Client: Which surface of the target does the binder cover?

Consultant: A mostly helical patch of a Streptomyces acyl carrier protein, with exposed hydrophobic side chains bordered by charged ones. All structures and binding outcomes here are computed, not measured.

Client: The target sequence is: MSEITVTTGSQTLDKEELRLLVADILDLDPAEVTDEAHFVDDLDVDSLMALEIAVRLEREYEVKLAEPELASVTSLQSTHALLQDKLQEKA

The starting binder, a 65-residue minibinder, is: VKVSDKLKILKYRVQTGDDYDAVVKAFKKILSELSNGDDDDDDIYDEALSIIREAKRLYRRKKKK

Predicted starting complex, target first:
């Protein structure tokens, strides 16, 4: 008798995919990119890394992030919330 | 002046070791133009990423001095 396992995975790739994207840019393990870790203060993100994150986000998620919105790209949590909002507005 | 032309100039500045803050400032301007424009060309984004990655490599070594 096979066990039926209901896998309720998020069909949104936003948080875990976003964690992997950020970790790759920063050359860190995904576990180090915690939801509330500050990119600059906790993860030592510099200006070029921050710019790389912004460019990757616009490319990967096909969104436009104005300068005020980029101020929210400070942690995984805030970036995830920003992208969710941008993607929902497009829908 | 096209964003692609600005990226070529910025690439040259990175390769010749121009001032870090000046390069960052130029990148911020280019990203702002991409974000405000309708330039959805993947080639532009790929070029920008290539230049950023090269700059990270080059300026990382300078910061350790």
């Amino acid at each position: 008798m096979s066990e039926i396992t209901v896998t309720t995975g998020s069909q949104t790739l936003d948080k875990e995919e976003l964690r992997l994207l950020v970790a790759d840019i920063l050359d860190l393990d995904p576990a180090e990119v915690t939801d509330e870790a500050h990119f600059v203060d906790d993860l030592d993100v510099d200006s070029l890394m921050a710019l790389e994150i912004a460019v990757r986000l616009e490319r990967e998620y096909e969104v436009k992030l104005a300068e005020p919105e980029l101020a929210s790209v400070t942690s995984l949590q805030s970036t995830h919330a920003l992208l969710q909002d941008k993607l929902q507005e497009k829908a | 002046v096209k964003v692609s032309d600005k990226l070529k100039i910025l690439k040259y500045r990175v390769q010749t070791g121009d001032d870090y803050d000046a390069v960052v400032k130029a990148f911020k301007k280019i990203l702002s133009e991409l974000s405000n424009g309708d330039d959805d060309d993947d080639d532009i984004y790929d070029e920008a990423l290539s230049i950023i990655r090269e700059a990270k490599r080059l300026y990382r070594r300078k910061k350790k001095k």

The first candidate combines Ala48Met, Leu49Met, Ile52Pro and Lys63Arg. On the target, Ala48 grazes Val55, Leu49 contacts Val55 and Arg56, Ile52 contacts Leu51, Glu52 and Val55, and Lys63 pairs with Asp46. Better, worse or a tie?

Consultant: Worse, as predicted. Both methionines pack against the target, but Pro52 trades target Leu51 and Val55 for Leu48, and Arg63 has no steady partner. Proline may distort the binder's third helix, though no replacement is isolated. The start remains the working design.

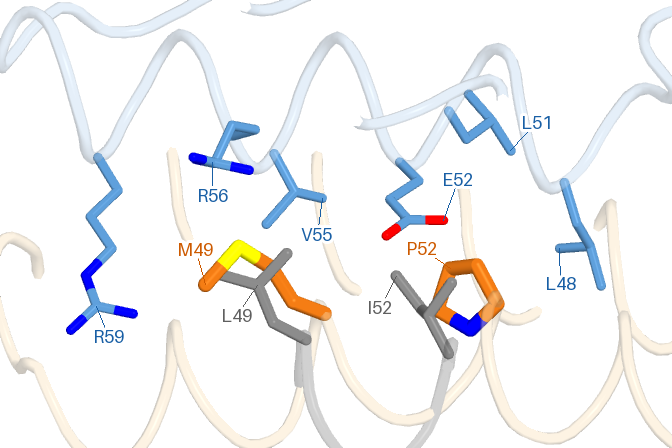
Leu49Met and Ile52Pro near target Leu48, Leu51, Glu52, Val55, Arg56 and Arg59, with old side chains gray, new ones orange and target residues blue. These views use one predicted model apiece and draw its polar contacts as dashes; only those that persist from model to model count as bonds in the text.

Client: Val1Ser changes the binder's first residue, which has no steady target contact. Does binding improve?

Consultant: Yes, predicted binding improves. Ser1 has no steady contact either, so the interface doesn't explain the gain. Val1Ser joins the working design.

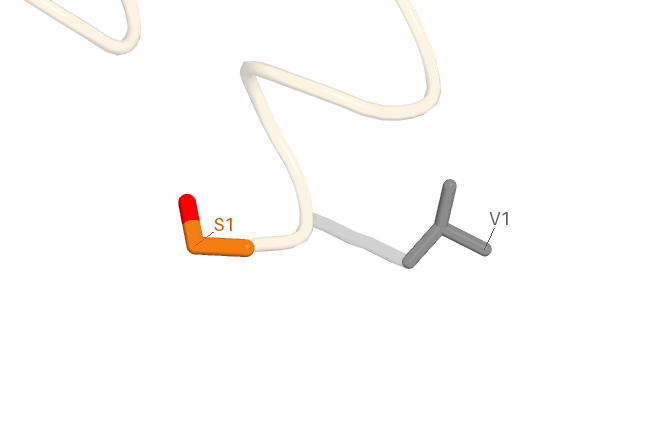
Val1Ser, with the old binder laid onto the new pose and no target residue close enough to draw.

Client: Leu31, in the binder's second helix, rests on target Val55. Is the target held less tightly after Leu31Ile?

Consultant: No, about as tightly in the prediction. Ile31 touches target Leu51 as well as Val55, and either isomer seems to suit this hydrophobic spot. Leucine stays.

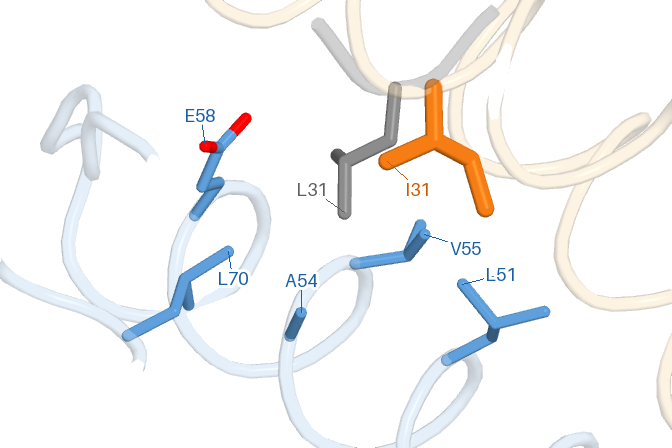
Leu31Ile near target Leu51, Val55 and Glu58.

Client: Binder Lys56 hydrogen-bonds to the target's Ile25 backbone, lies against Leu48 and Met49, and pairs with Glu52. How does Lys56Arg compare with the working design?

Consultant: It is expected to bind comparably. Arginine keeps all those contacts, probably because it is also long and positive. It isn't adopted here.

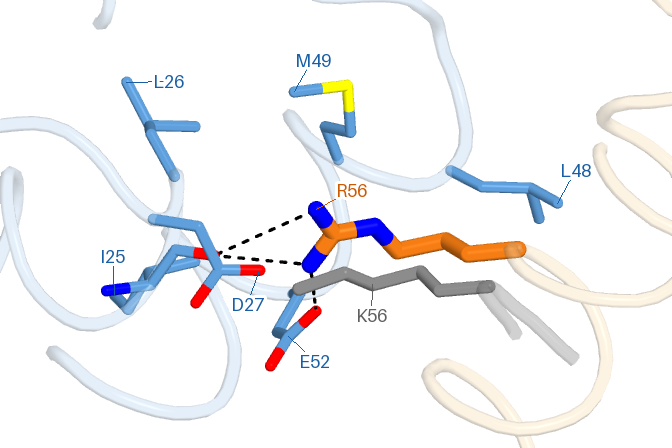
Lys56Arg near target Ile25, Leu48, Met49 and Glu52.

Client: Asp38, in a binder loop, has no steady partner. How would Asp38Pro change the interaction?

Consultant: The prediction is essentially unchanged. Pro38 only brushes target Lys64, and binder Gly37 gains a backbone hydrogen bond to it. The loop apparently tolerates proline here, but Asp38 stays.

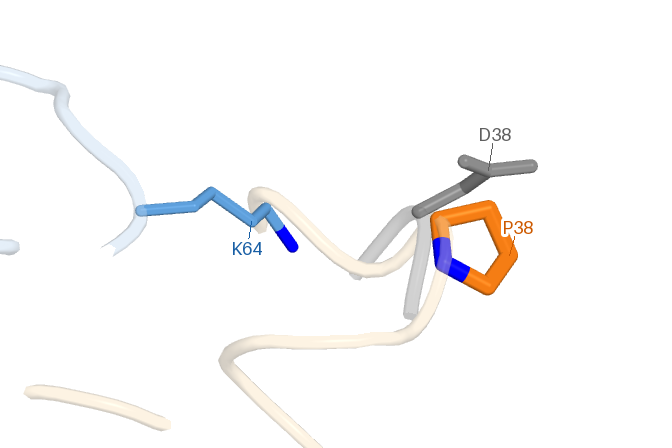
Asp38Pro near target Lys64.

Client: Tyr45, in the binder's third helix, packs against target Glu58 and Arg59 and hydrogen-bonds to Glu58 and Lys64. Is Tyr45Phe better, worse or tied?

Consultant: It is predicted to be worse. The ring still packs, but both hydrogen bonds vanish, suggesting that the hydroxyl matters on this charged edge. Tyrosine stays.

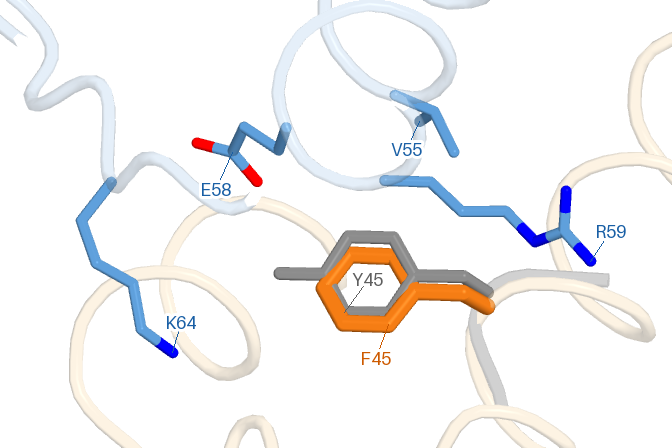
Tyr45Phe near target Val55, Glu58, Arg59 and Lys64.

Client: Next come Leu31Ile, Asp39Pro, Asp42Thr and Ile52Met together. On the target, Leu31 touches Val55, Asp39's backbone bonds to Lys64, Asp42 meets Arg59, and Ile52 covers Leu51, Glu52 and Val55. Does binding improve?

Consultant: No, modelled binding declines. Ile31, Thr42 and Met52 keep the old contacts, but Pro39 loses the backbone bond, and binder Ala55 and Lys56 come off target Leu48. Leu31Ile alone is neutral, so suspicion falls on the others or the combination. None is kept.

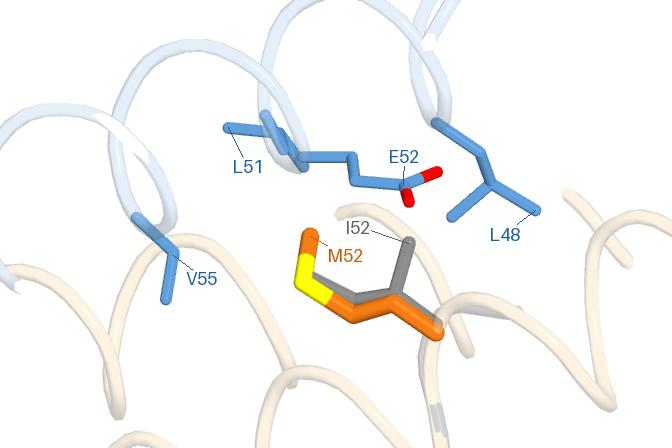
Ile52Met near target Leu48, Leu51, Glu52 and Val55.

Client: Back to Leu31, against target Val55. Does Leu31Met loosen the hold?

Consultant: No, the computed hold is similar. Met31 reaches target Ala54 too, which suggests room for several hydrophobic shapes. Leucine stays.

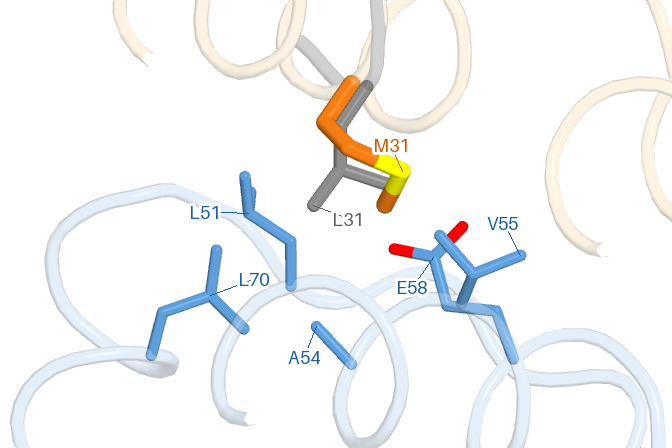
Leu31Met near target Leu51, Ala54 and Val55.

Client: Binder Lys28 lies along target Leu51. How does Lys28Arg compare?

Consultant: Comparably, by prediction. Arg28 only skims target Ser47 and Leu51, so close packing here may add little. Lysine stays.

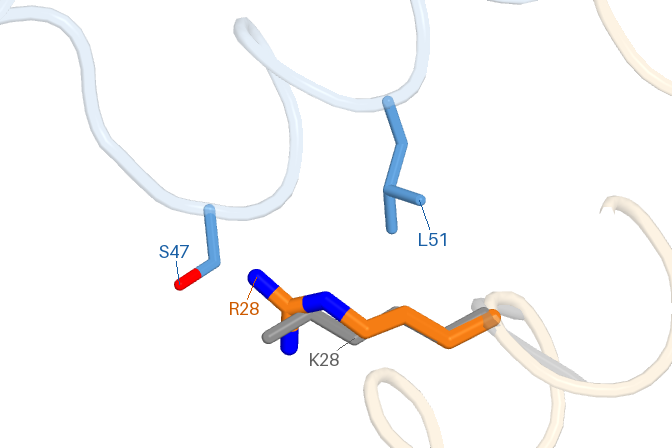
Lys28Arg near target Ser47 and Leu51.

Client: Lys63, in the binder's tail, forms a salt bridge with target Asp46. What would Lys63Asp do to the interaction?

Consultant: It is expected to change little. Asp63 has no steady contact, so the bridge looks dispensable, perhaps because it is exposed and mobile. The working design is unchanged.

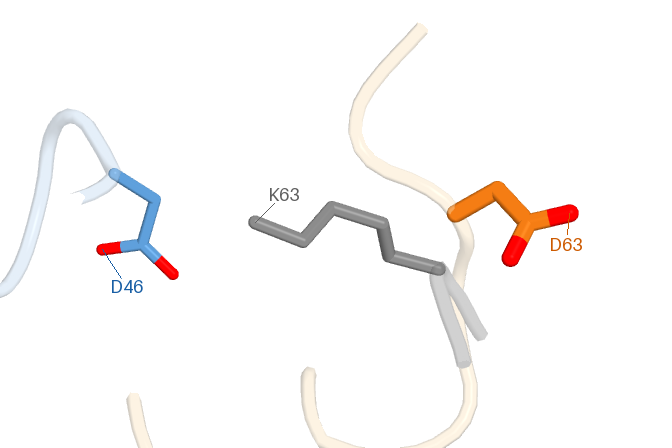
Lys63Asp near target Asp46.

Client: Now Tyr20Gln, Leu31Arg, Leu34Val and Ser35Ala. On the target, Tyr20 meets Leu48 and the Ser47 backbone, Leu31 touches Val55, Leu34's backbone bonds to Lys64, and Ser35 bonds to Glu58 and the Leu65 backbone. Better, worse or a tie?

Consultant: Far worse in the prediction. Arg31 pairs with target Glu58 and Glu67 but leaves Val55. Val34 keeps its bond, Gln20 makes only glancing contact, Ala35 has no steady partner, and binder Tyr45 loses its bond to Glu58. The new salt bridges probably cannot repay these losses, though the blame can't be divided. None is kept.

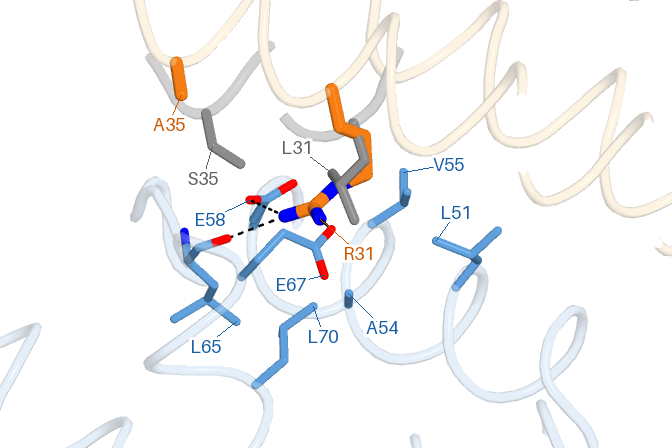
Leu31Arg and Ser35Ala near target Val55, Glu58, Leu65 and Glu67.

Client: Tyr12, in the binder's first helix, has no steady target contact. Does Tyr12Glu improve binding?

Consultant: No, predicted binding is on a par. Glu12 also stays clear of the target, which probably explains the indifference. Tyrosine stays.

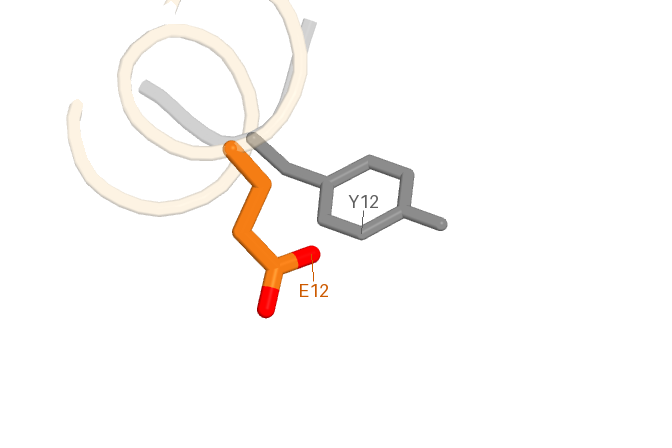
Tyr12Glu, with no target residue close enough to draw.

Client: Consider Lys2Tyr, Asp42Ala, Ala48Leu and Lys56Arg. Lys2 has no steady partner, Asp42 meets target Arg59, Ala48 grazes target Val55, and Lys56 contacts target Ile25, Leu48, Met49 and Glu52. Is the target bound less tightly?

Consultant: No, more tightly, as modelled. Binder Leu48 now packs against target Val55, and binder Phe27 reaches target Leu48. Tyr2 has no steady contact, Ala42 only brushes Arg59, and binder Arg56 keeps lysine's partners. Fuller hydrophobic packing is a plausible cause, but only Lys56Arg appears alone, and there it is neutral. All four enter the working design.

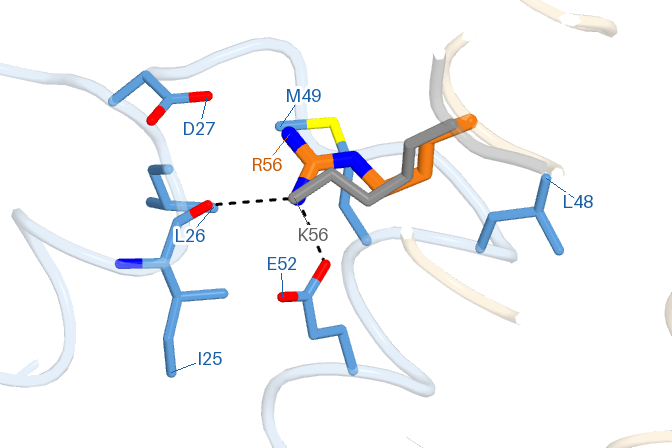
Lys56Arg near target Ile25, Asp27, Leu48, Met49 and Glu52.

Client: Binder Phe27 covers target Leu48 and Leu51. How does Phe27Ala compare with the working design?

Consultant: Predicted binding is comparable. Ala27 only grazes Leu51, while binder Tyr20 gains backbone hydrogen bonds to target Ser47 and Leu48, which may compensate. Phenylalanine stays.

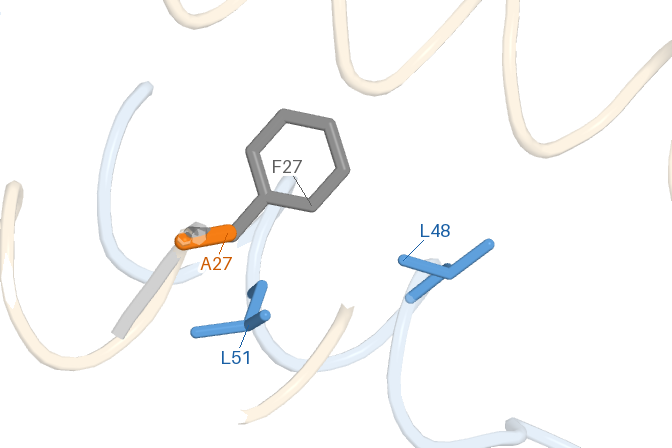
Phe27Ala near target Leu48 and Leu51.

Client: Arg61, in the binder's tail, has no steady partner. How would Arg61Ala affect the interaction?

Consultant: Hardly at all, computationally. Ala61 has none either, so the position seems peripheral. Arginine stays.

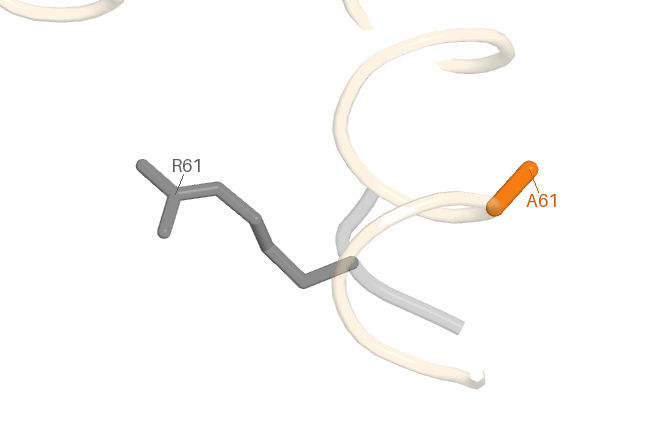
Arg61Ala, with the old binder laid onto the new pose and no target residue close enough to draw.

Client: Take Tyr20Gln, Leu31Arg, Gly37Ala and Arg53Glu. On the target, Tyr20 touches Leu48, Leu31 touches Val55, Gly37 brushes Lys64, and Arg53 pairs with Asp27 and Glu52 and bonds to the Ile25 backbone. Better, worse or tied?

Consultant: Worse, by prediction. Gln20 and Arg31 keep their packing, Arg31 adds salt bridges to target Glu58 and Glu67, and Ala37's backbone bonds to Lys64. But Glu53 loses arginine's bonds and sits near the like-charged target Glu52, and binder Tyr45 again loses its bond to Glu58. Repulsion may contribute, though nothing isolates it. None is kept.

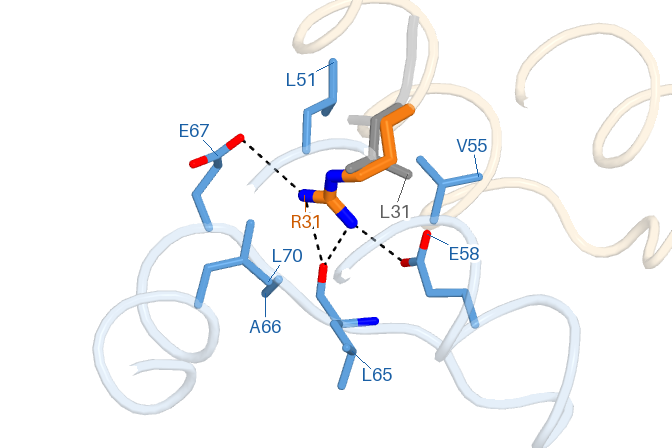
Leu31Arg near target Val55, Glu58, Leu65 and Glu67.

Client: Which design is best overall?

Consultant: The one carrying Val1Ser, Lys2Tyr, Asp42Ala, Ala48Leu and Lys56Arg. It is predicted to bind better than the start, with a confidently modelled interface.

Its sequence is: SYVSDKLKILKYRVQTGDDYDAVVKAFKKILSELSNGDDDDADIYDELLSIIREARRLYRRKKKK

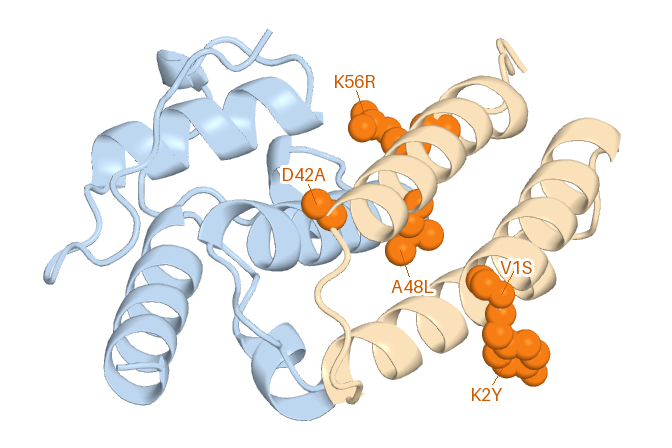
The final complex, with the target pale blue, the binder pale orange and side chains that differ from the start as orange spheres.

Client: So what does this target want from a binder?

Consultant: The predictions favor hydrophobic cover for target Leu48, Leu51 and Val55, supplied by binder positions including 20, 24, 31, 48, 49 and 52. Leucine, isoleucine and methionine all suit position 31, and the ring at 27 appears optional.

Around that core, they favor tyrosine at binder position 45, whose hydroxyl reaches target Glu58, and long positive side chains at 53 and 56 facing the target's acidic patch around Glu52. Binder Ser35 also bonds to Glu58, while binder Asp40 and Asp46 pair with target Lys64 and Arg59, though none is tested alone.

The clearest thing to avoid is removing Tyr45's hydroxyl. Proline at binder position 39 or 52, methionine at 52, glutamate at 53, alanine at 35, and Gln20 with Arg31 are also suspect, but only as members of combinations predicted to bind worse.